Engineer: The target is a bacterial protein containing a nucleotidyltransferase domain, and the design is an 86-residue minibinder.

Target sequence: MAATLTRDVEEVRRIVLDALRGQAARVFLFGSYARGEARPTSDIDVAILPVAPLTRGTLSLLRERLEESSVASEVDLVDLSDADEALRARVFQEGIEWSASGSV

Starting binder: GPTARELRENIAAKKALLIYFQEDMAMLSREIEAAKDRSPALHARYRADFEHIKRLYERTLRLLIRNQERLAELRASGGGDDDDNQ

Here is the predicted structure of the unmutated complex.
């Protein structure tokens, strides 16, 4: 079961980073997956911070690719440019940044 | 596309998830019945949890069927790219 959750998070990471390739944005895993508290019923919480405006349609394509993926968990995709201060602070405090480093 | 090995691994993972979700839904069904005439707030919470897990179960089942169909298609088209012996 733990191996399945790890594989799913890595697939989500790959899909998200591929969809944002060539765009100026930072990406964070947060919530229960970032805290090491995730269960099979937990959402995978992903935050995107555009540093420059994303190409129109990028987020829609990303959501479609996530829906078509093998990931069973629901993915909650948050645009930090629209988030309130409390959510932004939580993401910056507990989040794991997924930028191009590929640390898994 | 995915290899036969990858499909078999995904199929096994989805079957394990279905068992996990089915056990959770069975337990929540008992909690819903126990709360039904005693606590409207707990009843509503347990029903919401049940509906969430039901959605996960239904998606997981769709993914399992999709993977099973893909594996059958690979077999019909002349075999897998990986070792797919038991």
């Amino acid at each position: 079961m733990a191996a399945t959750l790890t594989r799913d998070v890595e697939e989500v990471r790959r899909i998200v980073l591929d969809a944002l390739r060539g765009q100026a944005a930072r990406v964070f895993l947060f919530g229960s997956y970032a805290r090491g508290e995730a269960r099979p019923t937990s959402d995978i919480d992903v935050a995107i911070l555009p540093v420059a405006p994303l190409t129109r349609g990028t987020l829609s394509l990303l959501r479609e690719r996530l829906e078509e993926s093998s990931v069973a968990s629901e993915v909650d995709l948050v645009d930090l440019s629209d988030a309130d201060e409390a959510l932004r602070a939580r993401v910056f405090q507990e989040g794991i940044e997924w930028s191009a480093s590929g640390s898994v | 596309g995915p290899t036969a090995r990858e499909l078999r691994e995904n199929i096994a993972a989805k079957k394990a998830l279905l068992i996990y979700f089915q056990e959770d839904m069975a337990m929540l069904s008992r909690e819903i019945e126990a709360a039904k005439d005693r606590s409207p707030a707990l009843h509503a919470r347990y029903r919401a949890d049940f509906e969430h897990i039901k959605r996960l179960y239904e998606r997981t089942l769709r993914l399992l069927i999709r993977n099973q169909e893909r594996l059958a298609e690979l077999r019909a088209s002349g075999g897998g790219d990986d070792d797919d012996n038991q």

Where do they meet?

Analyst: Mostly at two target loops, one around P40 and T41 and the other from S69 to E74, with help from nearby helices. The binder's first helix lays L17, Y20 and F21 against target P40. Its second helix meets target T41 with H52, I53 and L56, and the stretch from E67 to E74 with R55, R59, L63 and R66. All structures and effects here are computed predictions, with no binding measured.

Engineer: Each round is compared with the parent, the best design so far. What does the binder replacement A13K do?

Analyst: It brings a large predicted loss. A13, on the first helix, only grazes target T4, and with lysine there the binder cannot be placed reliably, so there are no new contacts to interpret. A positive charge next to binder K14 may be unfavorable, but that is an inference. The starting design remains the parent.

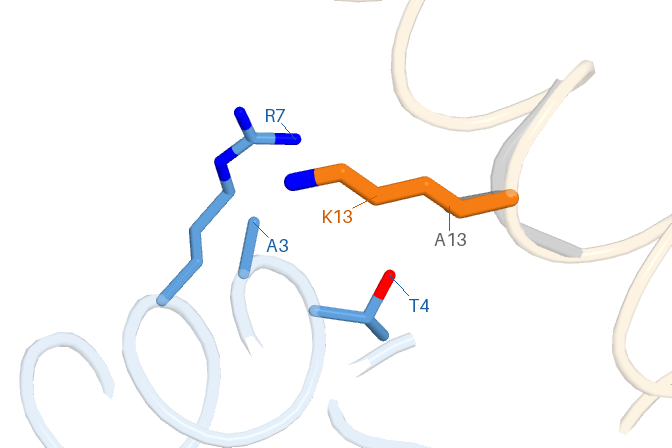
A13K laid onto the earlier design's pose, with the old side chain gray, the new one orange and target A3, T4 and R7 blue. Throughout, dashed lines are the polar contacts of just the one model drawn; the text goes by what most predictions agree on, which may be fewer bonds.

Engineer: What about R75Y, on the second helix?

Analyst: Predicted affinity is about the same. Neither arginine nor tyrosine makes a lasting contact with the target from here, and the replacement is dropped.

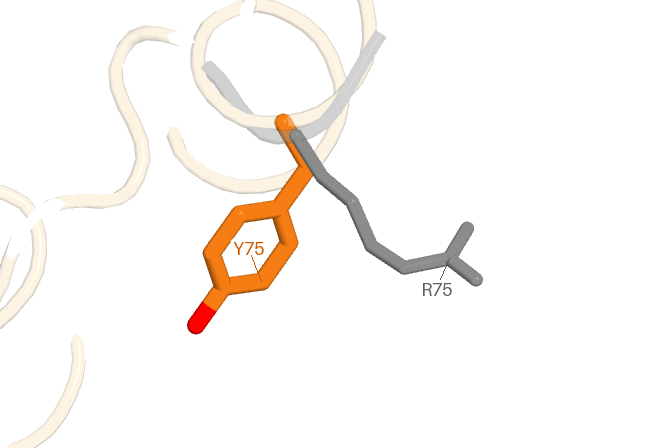
R75Y, with no target residue close enough to draw.

Engineer: And A13K together with K14F?

Analyst: The pair is predicted to improve binding, and this design becomes the parent. Where alanine only brushed target T4, K13 rests against it, forms a salt bridge with target D8 and hydrogen-bonds to the backbone of target S70. Binder position 14 gives up its own hydrogen bond to that backbone, and the phenylalanine packs against S70 instead. Binder N10 also gains a hydrogen bond to target R7.

Since A13K alone fares so poorly, K14F makes the difference when K13 is present. Plausibly it removes a competing charge and lets a single lysine serve both the acid and the loop backbone. This does not tell us what K14F would do alone.

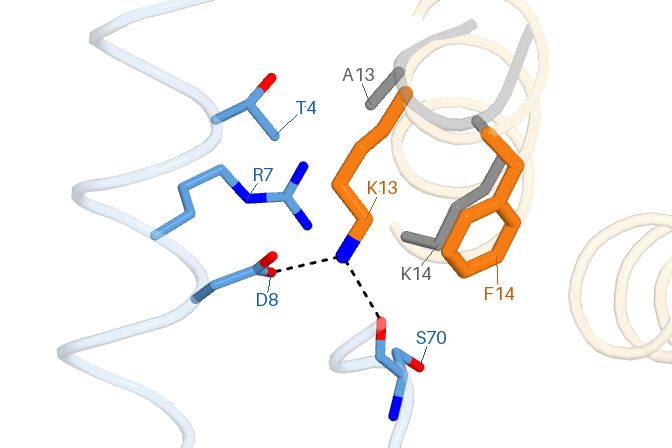
A13K and K14F beside target T4, R7, D8 and S70.

Engineer: How does H43E fare?

Analyst: The predicted effect is neutral. This second-helix position has no stable contact with the target as histidine or glutamate, so the added charge has no evident partner there. The parent keeps H43.

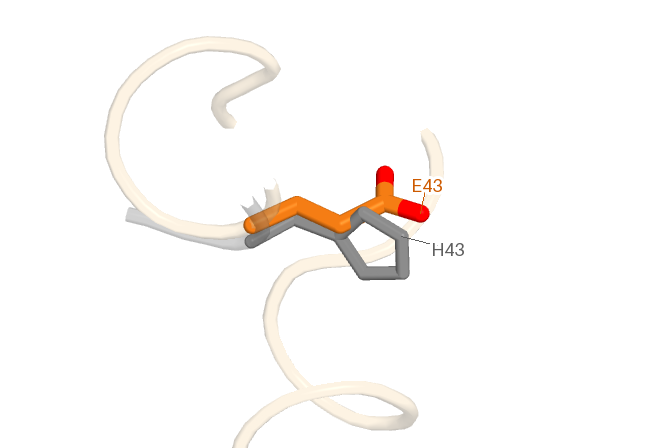
H43E, with no target residue within drawing range.

Engineer: What happens with I53T, also on the second helix?

Analyst: Predicted affinity is higher, and T53 is carried forward. Isoleucine packs against target T41, whereas the smaller, more polar threonine hardly reaches it. The contacts alone do not explain the gain. Perhaps less bulk lets the target loop settle more comfortably among binder F21, H52 and L56.

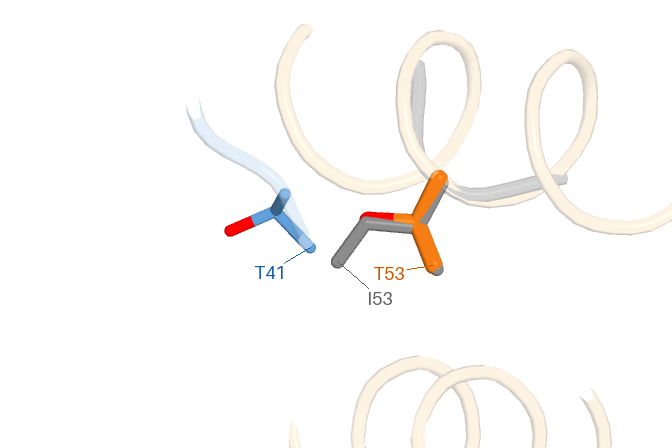
I53T next to target T41.

Engineer: On that parent, what do E9D and H43E do together?

Analyst: They leave predicted binding much as it was. On the first helix, E9 only skims target R7, and the shorter aspartate does likewise with the same charge. Position 43 again has no lasting target contact. Neither is kept.

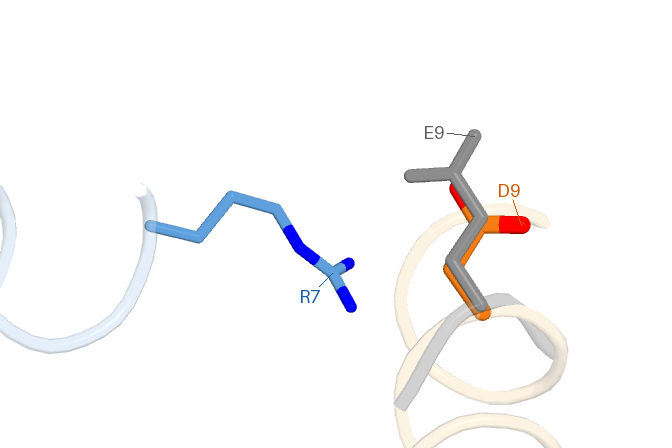
E9D near target R7.

Engineer: How about L56R with R62T, both on the second helix?

Analyst: The predicted effect is strongly negative, so the parent stands. L56 lies against target T41 and S73. Arginine there hydrogen-bonds to the backbone of target P40, T41 and A72, bonds to S73, and packs against S73 and E74. R62T removes a faint touch on target E67. Elsewhere, binder Y20 gains contact with target M1, but binder L17 loses target P40, and binder R59 loses both its bond to the target S69 backbone and its packing against A72.

A long, charged side chain between the two loops may win its hydrogen bonds at the expense of the surrounding fit, and burying a charge is costly. With two replacements at once, though, the loss cannot be assigned to L56R alone.

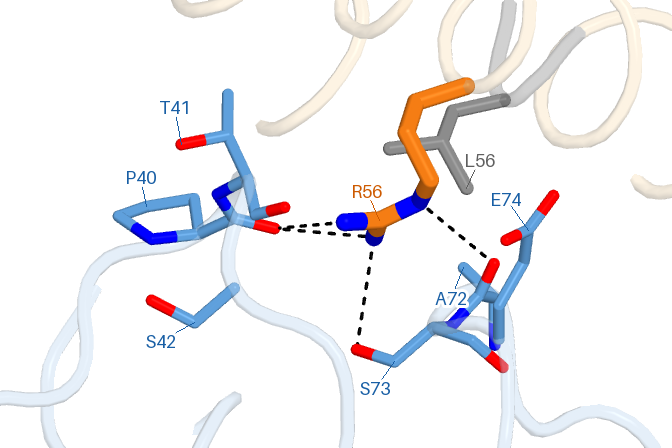
L56R among target P40, T41, S42, A72, S73 and E74.

Engineer: What does G79L do?

Analyst: It makes no appreciable predicted difference. The position is in the loop after the binder's second helix, where neither glycine nor the greasier leucine settles against the target. G79 stays.

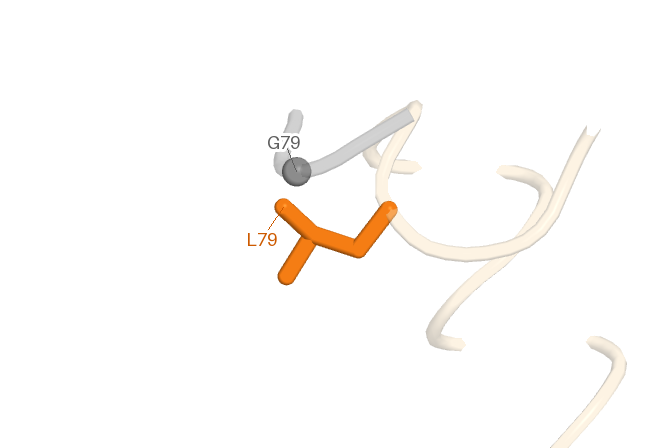
G79L, with no target residue near enough to show.

Engineer: And E73A in the binder?

Analyst: Predicted affinity holds level. This second-helix glutamate has no regular partner on the target, nor does the alanine, and the parent is unchanged.

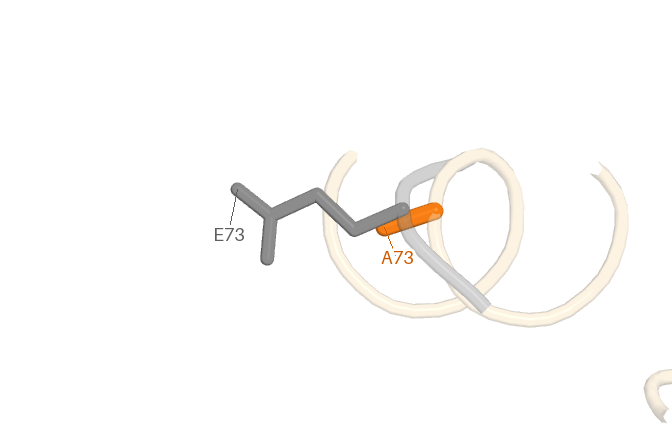
E73A, with no target residue in range.

Engineer: This round pairs E23N with D37T. What is the result?

Analyst: There is neither a predicted gain nor a loss. Two negative charges leave the first helix, but neither position engages the target before or after. Both replacements are set aside.

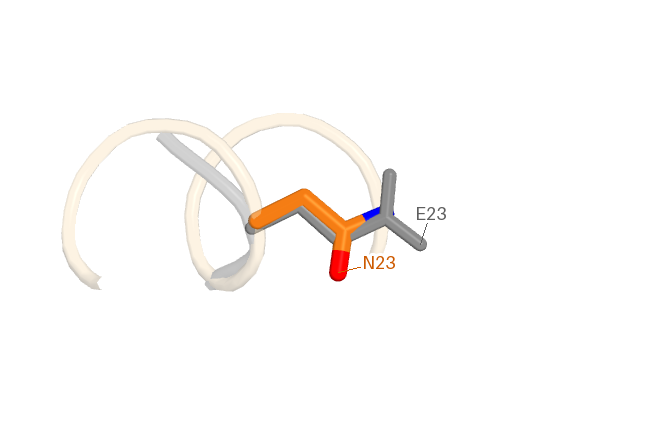
E23N, with no target residue close enough to appear.

Engineer: What about E9D by itself?

Analyst: Its predicted effect is neutral, as it was alongside H43E. Either acid makes only glancing contact with target R7, which may be why their difference in length matters so little. E9 is retained.

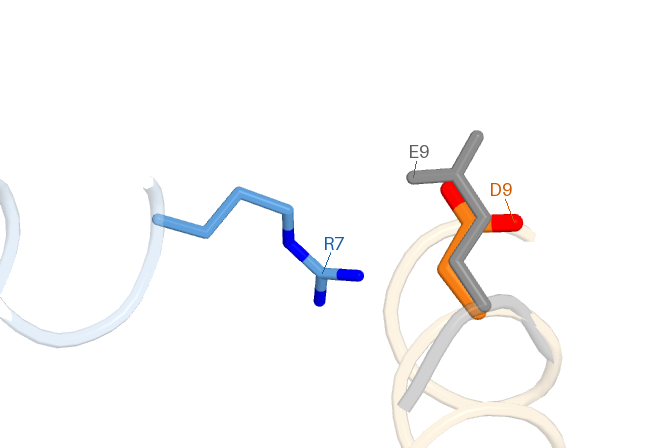
E9D and target R7.

Engineer: How do R45K and R75Y fare together?

Analyst: Binding is predicted to stay about the same. One replacement keeps a positive charge and the other trades one for an aromatic ring, but neither second-helix position holds on to the target in either form. Neither is adopted.

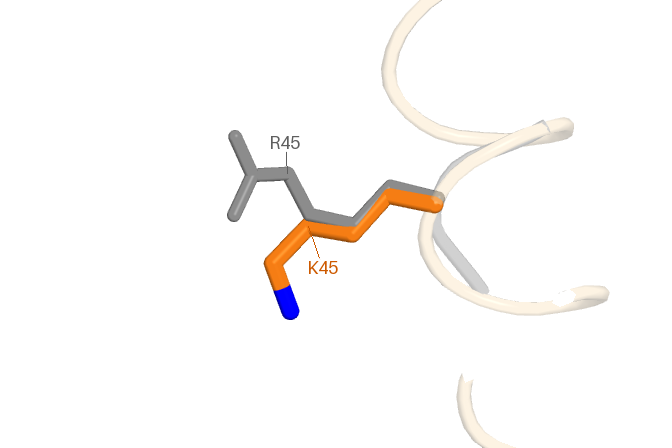
R45K, with no target residue nearby to draw.

Engineer: What comes of F14S with T60V?

Analyst: Together they are predicted to impair binding, and the parent is kept. The small serine loses the phenylalanine's packing against target S70. On the second helix, valine presses against target A72, which threonine only grazed, yet binder R59 and L63 both lose their contacts with A72. Binder L17 also loses target P40, while binder Y20 picks up target M1. The missing ring could be responsible, or valine could be displacing its neighbors; this round does not separate the two.

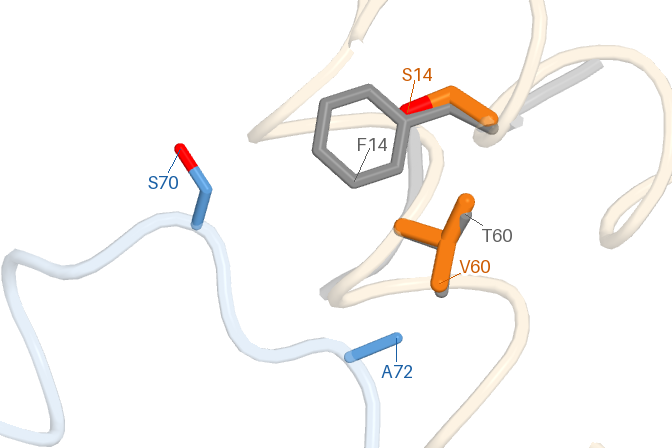
T60V and F14S with target S70 and A72.

Engineer: And L63I, on the second helix?

Analyst: Predicted affinity is lower, so L63 stays. Leucine spans target S70 and A72, while isoleucine reaches only S70. Binder R59 gains a hydrogen bond to the target A72 backbone, but binder N10 loses one that it makes to target S70 in the parent. The two side chains are the same size, so shape is the likely cause: isoleucine branches closer to the backbone and seems to cover this loop less well.

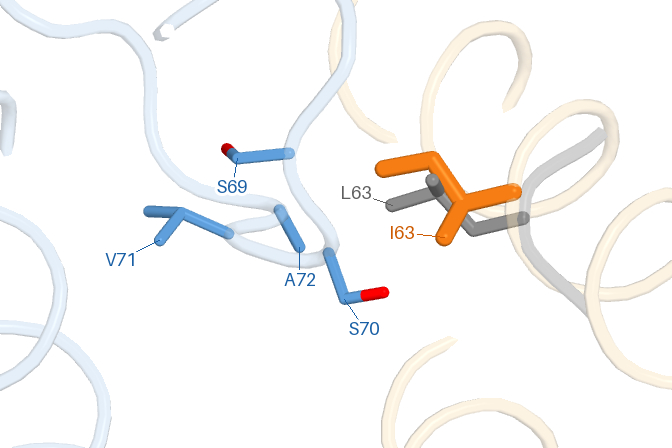
L63I alongside target S69, S70, V71 and A72.

Engineer: What do R59K and D82G do?

Analyst: Predicted binding is essentially unchanged, although the contacts shift. R59 hydrogen-bonds to the backbone of target E67, S69 and V71, packs against E67 and A72, and forms a salt bridge with E67. Lysine bonds instead to the backbone of target V71, A72 and S73, still lies against A72, and pairs with E74.

Meanwhile, binder R55 loses its bridge to target E74, binder L56 its contact with target S73, and binder N10 its bond to target S70. Position 82, in the binder's tail, has no lasting target contact either way. The new interactions appear to offset the lost ones, and neither replacement is carried forward.

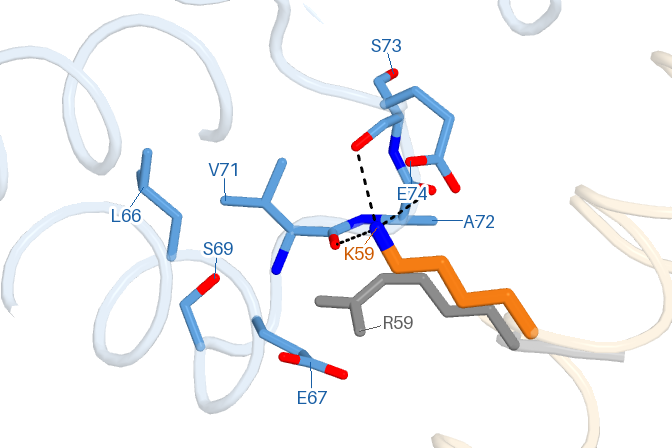
R59K with target L66, E67, S69 and V71 through E74.

Engineer: How about F14Y with R55K?

Analyst: The pair comes out even with the parent in predicted affinity and is not adopted. Tyrosine hydrogen-bonds to the backbone of target S70, in place of phenylalanine's packing, while binder N10 loses its bond to that serine. Lysine at binder position 55 preserves the salt bridge to target E74, suggesting that either positive side chain can serve.

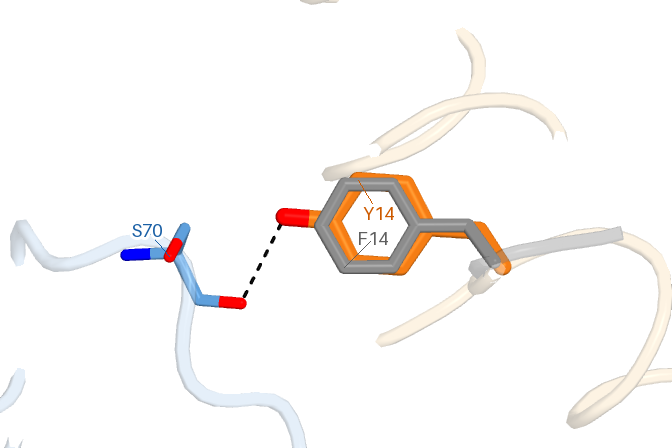
F14Y beside target S70.

Engineer: Which design is best overall?

Analyst: The one carrying A13K, K14F and I53T. It shows a large predicted gain over the start, and its interface is modelled with confidence.

Final binder: GPTARELRENIAKFKALLIYFQEDMAMLSREIEAAKDRSPALHARYRADFEHTKRLYERTLRLLIRNQERLAELRASGGGDDDDNQ

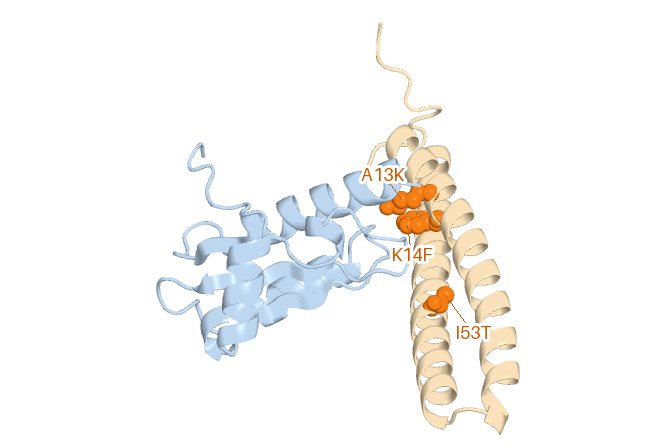
The whole final complex, with the target pale blue, the binder pale orange and the side chains changed by A13K, K14F and I53T as orange spheres.

Engineer: So what does this target want from a binder?

Analyst: The predictions favor nonpolar side chains against its two loops, bordered by hydrogen-bond donors and positive charges. Around target P40 and T41, binder L17, Y20, F21 and L56 supply the packing and H52 bonds to the backbone. Next to them, threonine is preferred to isoleucine at binder position 53.

Along target E67 to E74, binder L63 covers S70 and A72, binder R59 and R66 donate hydrogen bonds to the backbone, and binder R55 and R59 pair with the two glutamates at the ends. Lysine appears tolerated at 55 or 59, each judged from a paired replacement. On the first helix, the predictions favor K13 linking target D8 and S70 when binder position 14 is aromatic, with binder N10 bonding to target R7 and S70.

They argue against K13 beside K14, isoleucine at 63, and the pairs L56R with R62T and F14S with T60V. In both pairs, new local contacts come with losses elsewhere, so a replacement is best judged across the whole interface. The replacements tried away from the contact surface leave predicted affinity about where it was.